# Fitting a minibinder to the loops of cystatin A

How do you grip a protein surface made mostly of loops? This site on the protease inhibitor cystatin A offers small hydrophobic side chains, prolines, glycines and exposed backbone, with few charges. A binder has to cover the greasy patches while leaving the polar backbone beside them with hydrogen-bond partners, whether its own groups or water.

The target sequence is: MIPGGLTDAKPATPEIQEMVNKFKTQLEEETNENYEEFEAVEYKTQVVAGINYYVKVRVGEDRYIHMKIFKPLPGQNQDLVLSGYQIDKSKNDELIGFQ

The starting minibinder, 80 residues long, is: SAYDRMTPEEKRAFLPRFERALIAYYEQLTRQASYVINNFDRYSGEEKRQGLEALRLISDEMVLSVRYLQMVAEARRALQ

Backbone model:
């Protein structure tokens, strides 16, 4: 690990699932798809001026999406932001940084 | 790594810049930690939980940053 980089991957928690669920509808609209499966499986964090969460989400058999979500520090009166995503990922595609 | 491919002259130029970046990053981490600490008593129960998790992540980054600062100091001595 390098300072300011992504952590090692951790198993998703119920809290991470709740986080990605907040963006499910937005993601469906932007990708023009209905995701019947939307399971967070693992994530990495990056400390910035808040925390970036890079989350691997299973959306089908060997179909994954990588999501980047920015979480401000608590009490800053700011909502989570879906900063970006990568579709058509596979199970073994590593979470890596992206813009 | 890109560092391992550098010449000694390139390393001597790079390491001071990397050190300054590490120090600036550490100072950012301290400001973020202080923000959470100073506001903690005003947080809701959920915000307290989120604040503690943020502090844990910040602390891990602080430890990692100090390890890298020590490695940079050692590398600079070796290159003098």
């Amino acid at each position: 690990m390098i300072p300011g980089g992504l952590t090692d991957a951790k198993p998703a928690t119920p809290e991470i699932q709740e986080m990605v669920n907040k963006f499910k509808t937005q993601l469906e609209e932007e990708t023009n798809e209905n995701y019947e499966e939307f399971e967070a499986v693992e994530y990495k964090t990056q400390v910035v001026a808040g925390i970036n969460y890079y989350v691997k989400v299973r959306v089908g058999e060997d179909r994954y999406i990588h999501m980047k979500i920015f979480k401000p520090l608590p009490g800053q009166n700011q909502d989570l932001v879906l900063s970006g995503y990568q579709i058509d990922k596979s199970k073994n595609d590593e979470l890596i940084g992206f813009q | 790594s890109a560092y391992d491919r550098m010449t000694p002259e390139e390393k001597r130029a790079f390491l001071p810049r990397f050190e300054r970046a590490l120090i600036a990053y550490y100072e950012q981490l301290t400001r973020q930690a202080s923000y959470v600490i100073n506001n903690f008593d005003r947080y809701s129960g959920e915000e307290k939980r989120q604040g503690l998790e943020a502090l844990r992540l910040i602390s891990d980054e602080m430890v990692l940053s100090v390890r890298y600062l020590q490695m940079v100091a050692e590398a600079r001595r070796a290159l003098q």

Every structure and outcome here is computed rather than measured, so read each as a plausible guess.

Two binder helices face three parts of the target. Binder Leu22, Tyr25, Glu61, Leu64 and Tyr68 gather around the target's N-terminal tail, Met1 to Gly4. Binder Gln28, Leu29, Gln32 and Leu57 meet a central stretch, target Thr45 to Ile51. Binder Tyr35, Val36, Tyr43, Glu47 and Gln50 sit along target Lys71 and the loop that follows it.

Each design makes one swap, chosen by a script, in the best binder so far, which we call the reference. At first, that is the starting sequence.

## Leu64Asp

Carrying Leu64Asp, the binder is predicted to attach far less firmly. Leucine at this spot on helix 2 rests against target Met1, Ile2 and Pro3, whereas aspartate only grazes Met1 and Pro3. A short, charged side chain probably makes a poor cover for this hydrophobic tail. Leucine stays.

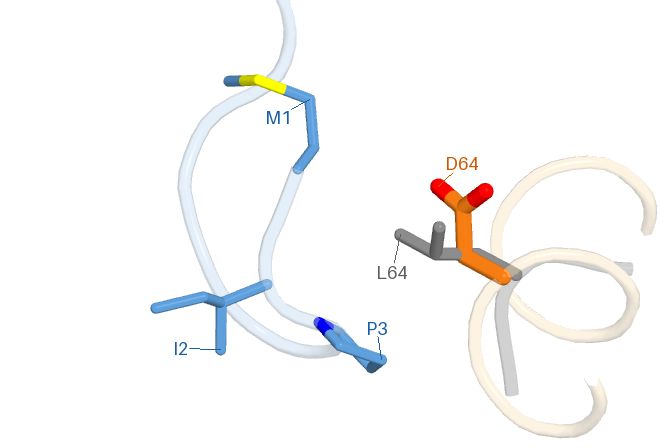
Leu64Asp, with the old side chain in gray, the new one in orange, and target Met1, Ile2 and Pro3 in blue. Only one of the repeated predictions is pictured each time, with dashes for its possible hydrogen bonds; the text follows the consensus of the predictions, so the two can differ.

## Gln28Tyr

The binder with Gln28Tyr is expected to underperform the reference. On helix 1, glutamine hydrogen-bonds to the backbone of target Val48. Tyrosine keeps that bond, adds one to the backbone of Ala49 and leans on Val48. These richer contacts do not explain the loss, and the swap is dropped.

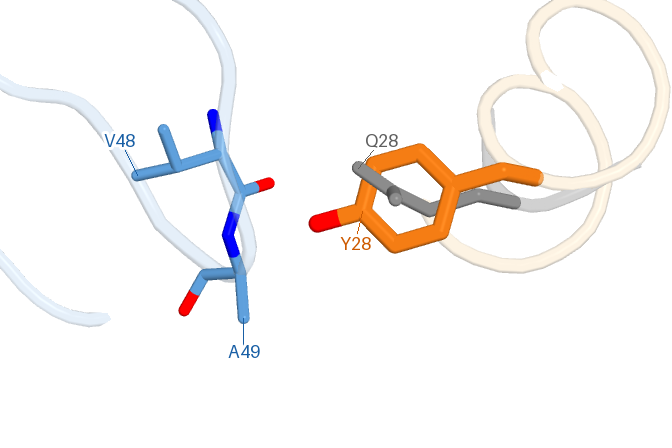
Gln28Tyr beside target Val48 and Ala49.

## Leu64Glu

The Leu64Glu swap compromises predicted affinity. Glutamate still lies against target Met1 but gives up leucine's hold on Ile2 and Pro3. Its extra methylene may be why it costs less than aspartate, although it too brings a charge to a greasy patch. The reference stands.

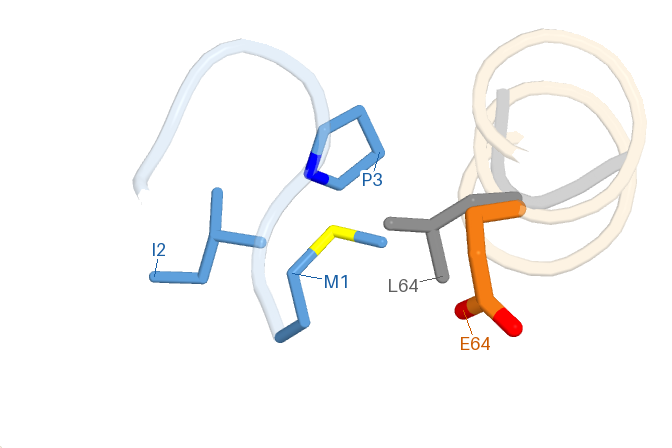
Leu64Glu with target Met1, Ile2 and Pro3.

## Leu29Phe

Variant Leu29Phe, modelled against the target, shows a large loss in affinity. Both side chains reach from helix 1 to target Val47. Elsewhere, binder Ser65 gains contact with target Pro3, while binder Tyr25 loses its hydrogen bond to the backbone of target Gly4. The bulkier ring may nudge its neighbors out of position, and it is not kept.

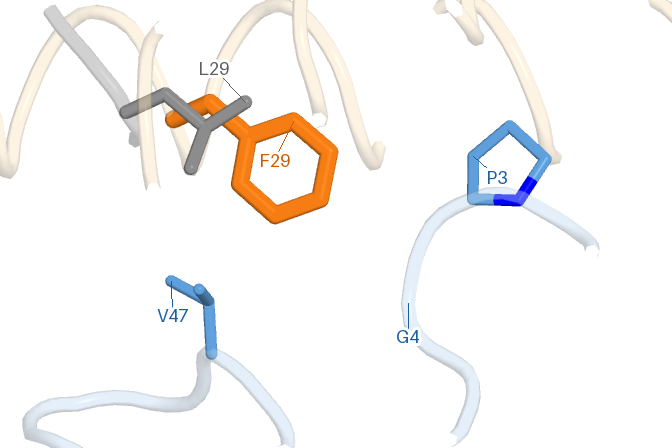
Leu29Phe near target Pro3, Gly4 and Val47.

## Leu64Met

Next comes Leu64Met, and the predicted result is a looser binder than the reference. Methionine holds on to target Pro3 but lets go of Met1 and Ile2. Hydrophobicity alone seems insufficient here, and leucine's branched shape probably fits the tail better. Leucine again stays.

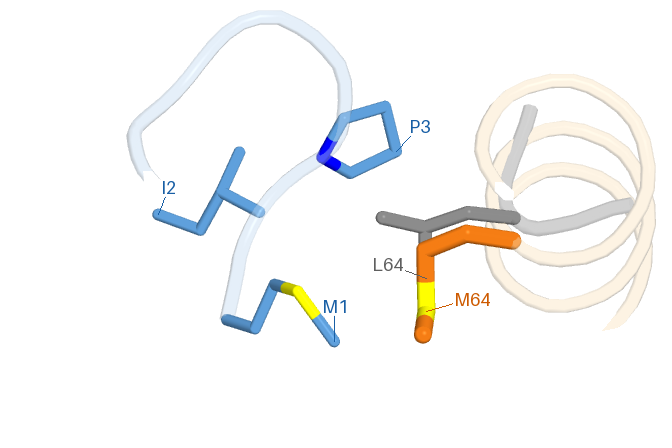
Leu64Met alongside target Met1, Ile2 and Pro3.

## Leu57Ser

Here is the prediction for Leu57Ser: binding is sharply down. From helix 2, leucine covers target Thr45 and Ile51, both in strands, while serine only brushes Val47 and Ile51. Binder Arg56 no longer sits near the like charge of target Lys10, but the lost hydrophobic cover apparently outweighs any relief. The swap is discarded.

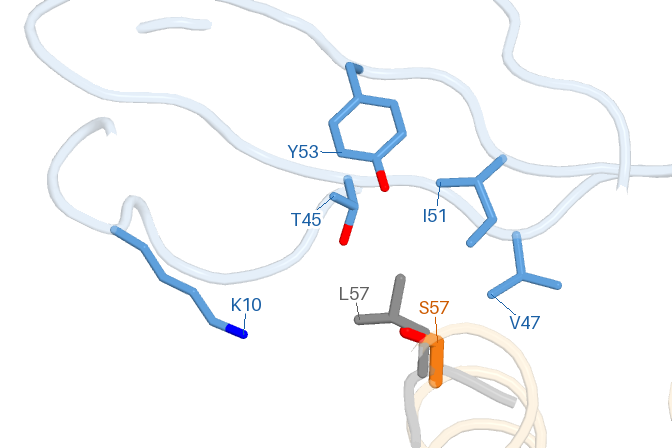
Leu57Ser with target Lys10, Thr45, Val47, Ile51 and Tyr53.

## Gln32Leu

With Gln32Leu, the binder is expected to attach more firmly. This helix 1 glutamine hydrogen-bonds to the backbone of target Val48 and touches Leu73. Leucine gives up the bond and nestles against both Ala49 and Leu73. A nonpolar bridge between the two target loops seems to be worth more than the polar contact. This design becomes the reference.

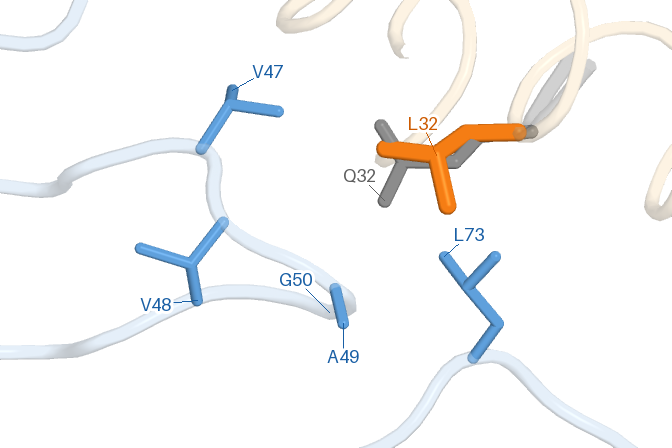
Gln32Leu among target Val47, Val48, Ala49, Gly50 and Leu73.

## Ala54Glu

The binder with Ala54Glu falls far short of the reference in predicted binding. Alanine, on helix 2, scarcely reaches target Leu73, whereas glutamate presses on Ile51 and Leu73. Binder Leu32 and Val36 lose their own contact with Leu73, and binder Tyr35 loses its backbone bond to target Gly75. The larger, charged residue probably wedges into a hydrophobic seam. Alanine stays.

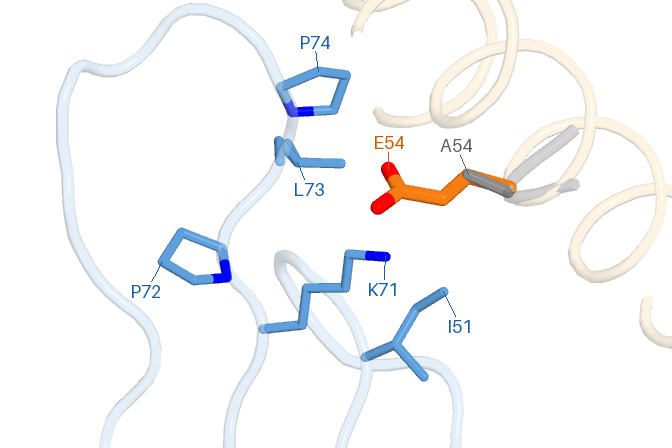
Ala54Glu with target Ile51 and Lys71 through Pro74.

## Leu32Trp

The Leu32Trp swap leaves predicted affinity about the same. Tryptophan keeps leucine's contacts with target Ala49 and Leu73 and extends to Val47 and Val48, while binder Tyr68 slips off target Ile2. The gains and the loss may cancel. There appears to be room for a big ring, but the reference keeps Leu32.

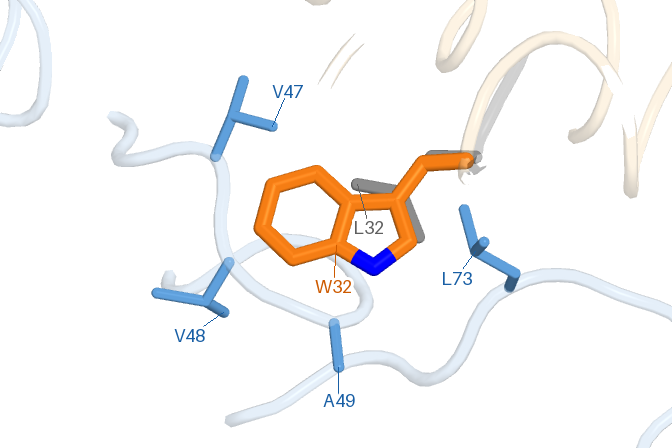
Leu32Trp beside target Val47, Val48, Ala49 and Leu73.

## Val36Tyr

For variant Val36Tyr, the computed result is a steep loss in affinity. Valine on helix 1 sits against target Leu73. With tyrosine, the predicted arrangement is too uncertain to read contacts from, so crowding by the ring is only a guess. Valine is retained.

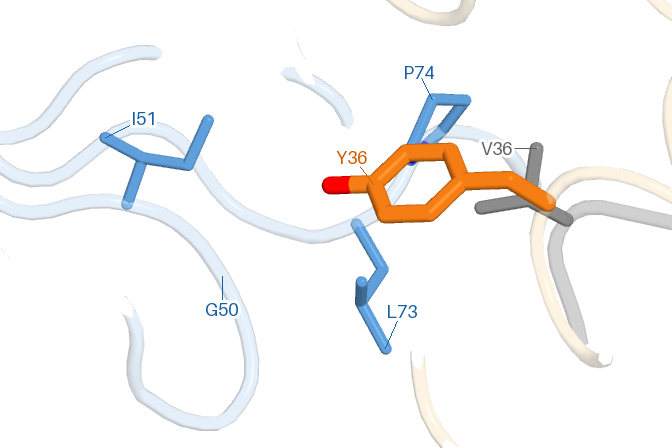
Val36Tyr with target Gly50, Ile51, Leu73 and Pro74.

## Gln50Trp

Now it is the turn of Gln50Trp, which gives a tighter predicted binder than the reference. Glutamine on helix 2 rests only on target Lys71. Tryptophan keeps that contact, spreads over target Ile51, Tyr53 and Pro74, and hydrogen-bonds to the backbone of Pro72. Indole pairs a broad nonpolar face with an NH donor, which plausibly suits this mixed surface. Although binder Leu57 loses touch with target Thr45, this design, carrying Leu32 and Trp50, becomes the reference.

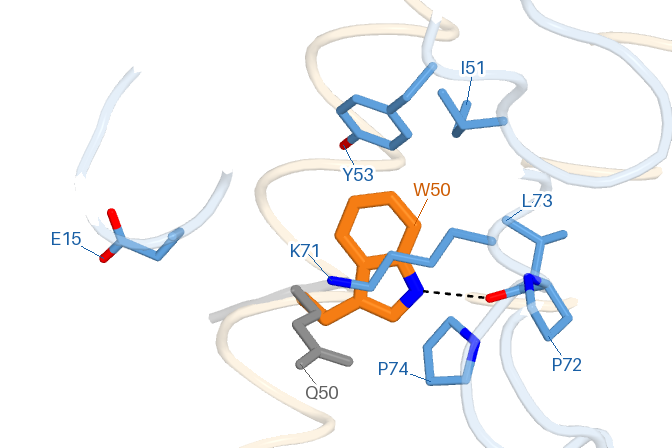
Gln50Trp with target Glu15, Ile51, Tyr53 and Lys71 through Pro74.

## Leu57Gly

The call for Leu57Gly is that predicted binding drops a long way. Leucine covers target Ile51, while glycine merely skims Val47. The like-charge pairing of binder Arg56 and target Lys10 disappears, but another arises between binder Glu53 and target Glu15. As with serine, lost packing is the likely cost, and glycine may also loosen the helix. Leucine remains.

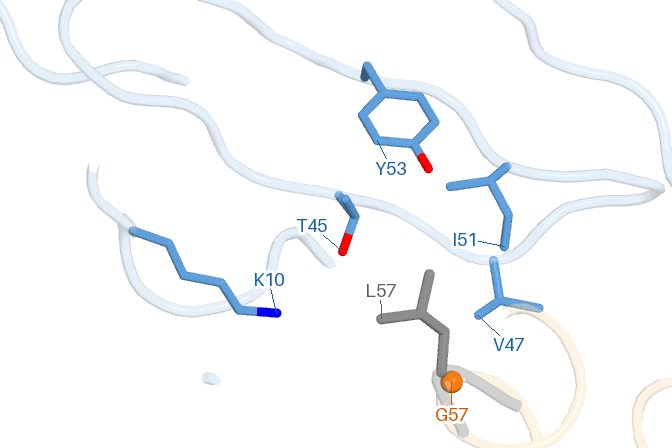
Leu57Gly near target Lys10, Thr45, Val47, Ile51 and Tyr53.

## Ser65Arg

Carrying Ser65Arg, the binder is predicted to hold on much less firmly. Serine on helix 2 just grazes target Pro3, and arginine makes only glancing contact from Ile2 to Gly5. Other binder residues gain contacts around the tail, but binder Leu32 leaves target Ala49, and binder Tyr35 loses its backbone bonds to target Pro74 and Gly75. The long side chain may shift how the whole binder sits. Serine stays.

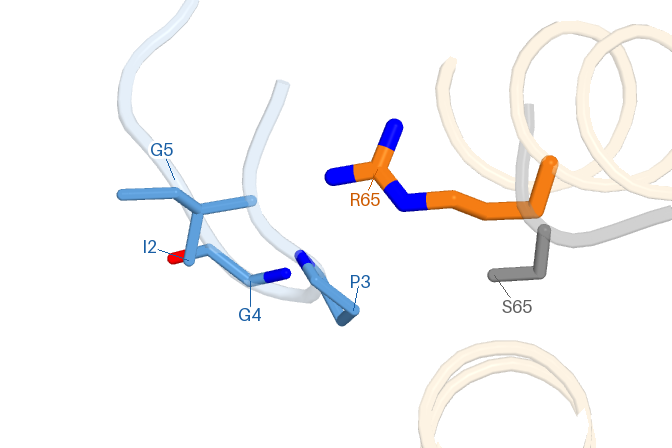
Ser65Arg along target Ile2, Pro3, Gly4 and Gly5.

## Glu61Ser

The binder with Glu61Ser is expected to trail the reference by a wide margin. From helix 2, glutamate hydrogen-bonds to the backbone of target Gly4 and lies against Val47, whereas serine hardly reaches Gly5 and Val47. Despite new contacts elsewhere, binder Leu22 and Tyr25 lose their packing against the tail. This suggests that glutamate helps position the tail for its neighbors, and it is kept.

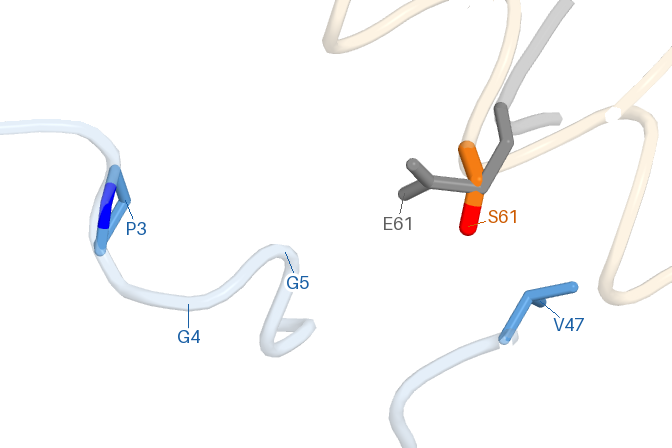
Glu61Ser with target Pro3, Gly4, Gly5 and Val47.

## Leu29Phe with Leu32 and Trp50 in place

Repeated on the current reference, the Leu29Phe swap again lowers predicted affinity, though by a smaller margin. Phenylalanine meets target Val47 as leucine does, and binder Ser65 again settles against target Pro3. This time binder Tyr25 keeps its hydrogen bond, so losing that bond cannot explain both results. The contacts offer no clear cause, and Leu29 stays.

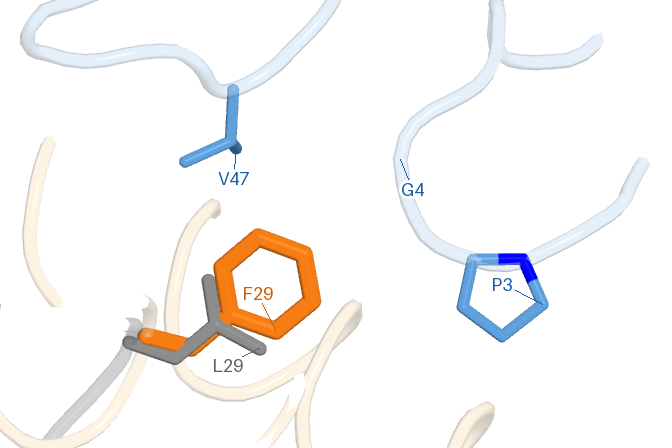
Leu29Phe beside target Pro3, Gly4 and Val47.

## Glu47Ile

Variant Glu47Ile, modelled against the target, loses affinity. Glutamate on helix 2 lies against target Pro74, which isoleucine only brushes. Binder Tyr35 also loses its backbone bond to target Gly75 and its contact with Gln76. Reach may matter more here than greasiness, and the reference keeps glutamate.

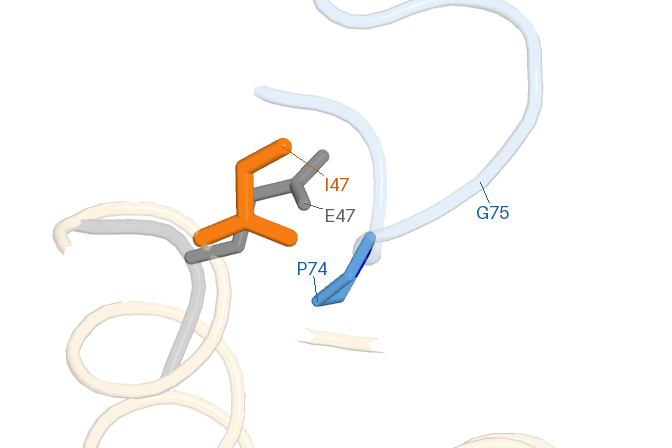
Glu47Ile next to target Pro74 and Gly75.

## Ser65Phe

Under evaluation here is Ser65Phe, and the prediction is a far looser binder. Like serine, phenylalanine makes only faint contact with target Pro3, so the contacts do not account for the drop. Taken with the arginine result, it hints that this position tolerates little bulk. The swap is rejected.

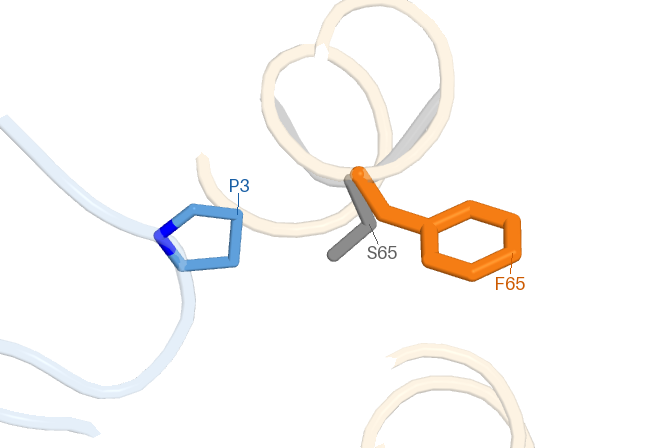
Ser65Phe with target Pro3.

## Tyr68Trp

Here is the prediction for Tyr68Trp: binding is roughly flat. On helix 2, either residue hydrogen-bonds to the backbone of target Met1 and rests on Ile2 and Pro3. Both offer an aromatic face and a hydrogen-bond donor, which may make them interchangeable here. Tyrosine stays.

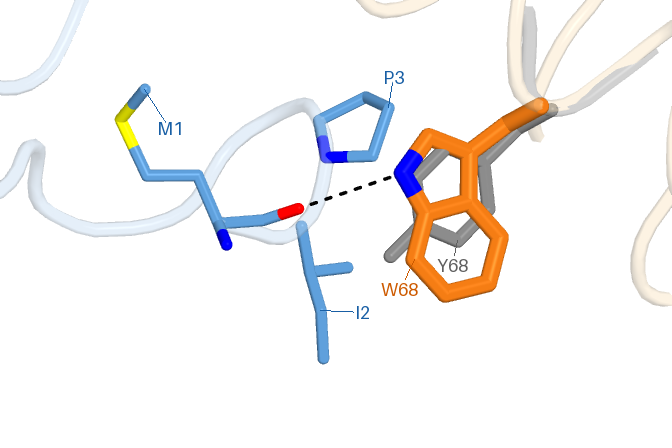
Tyr68Trp alongside target Met1, Ile2 and Pro3.

## Tyr35Phe

With Tyr35Phe, the binder is expected to attach about as firmly as the reference. Tyrosine on helix 1 lies against target Leu73 and Gln76 and hydrogen-bonds to the backbone of Pro74 and Gly75. Phenylalanine loses those bonds but covers Leu73, Gly75 and Gln76. The ring probably does most of the work, since a hydroxyl must give up bonds to water to make them with the target. The reference is unchanged.

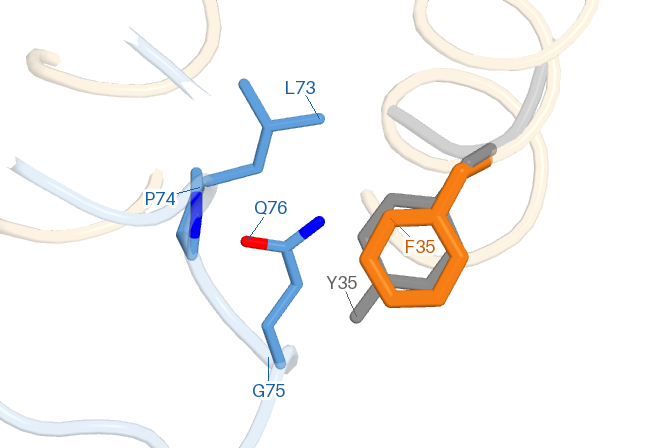
Tyr35Phe with target Leu73, Pro74, Gly75 and Gln76.

## The design with Gln32Leu and Gln50Trp

The best design overall carries Gln32Leu and Gln50Trp. It is predicted to bind far better than the starting sequence, and its interface is modelled with confidence.

Its sequence is: SAYDRMTPEEKRAFLPRFERALIAYYEQLTRLASYVINNFDRYSGEEKRWGLEALRLISDEMVLSVRYLQMVAEARRALQ

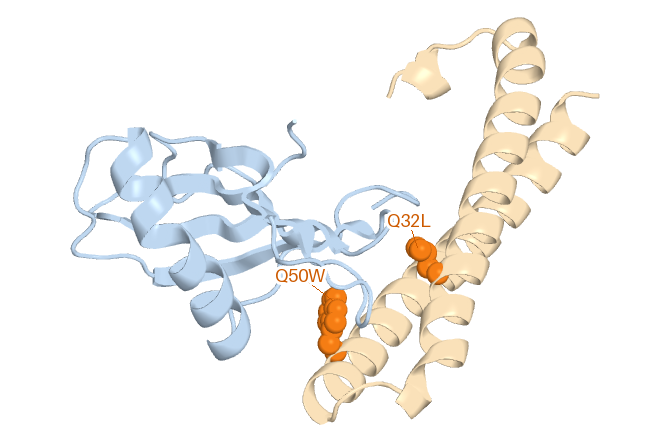
The whole final complex, with the target in pale blue, the binder in pale orange, and the side chains from Gln32Leu and Gln50Trp as orange spheres.

## What cystatin A wants from a binder

At the target's N-terminal tail, the predictions favor a branched hydrophobic leucine at binder position 64 and an aromatic donor, tyrosine or tryptophan, at 68. They also favor glutamate at 61, long enough to bond to the backbone of target Gly4. Binder Leu22 and Tyr25 complete this cradle, though neither is varied.

Across the middle, the predictions favor leucines at binder positions 29 and 57, over target Val47 and Ile51. Position 32 does best with a hydrophobic residue linking target Ala49 and Leu73, and leucine is large enough.

Around target Leu73 and Pro74, they favor tryptophan at binder position 50, where it combines broad packing with a backbone hydrogen bond. Position 35 takes an aromatic ring with or without a hydroxyl, 36 prefers compact valine to tyrosine, and 47 prefers glutamate to isoleucine.

The predictions argue against charge at binder position 64, glutamate at 54, shrinking 57 or 61, aromatic rings at 28, 29 or 36, and bulk at 65. Extra contacts alone are an unreliable guide. The swaps that improve predicted binding add nonpolar cover around the target's loops while leaving the rest of the interface largely in place.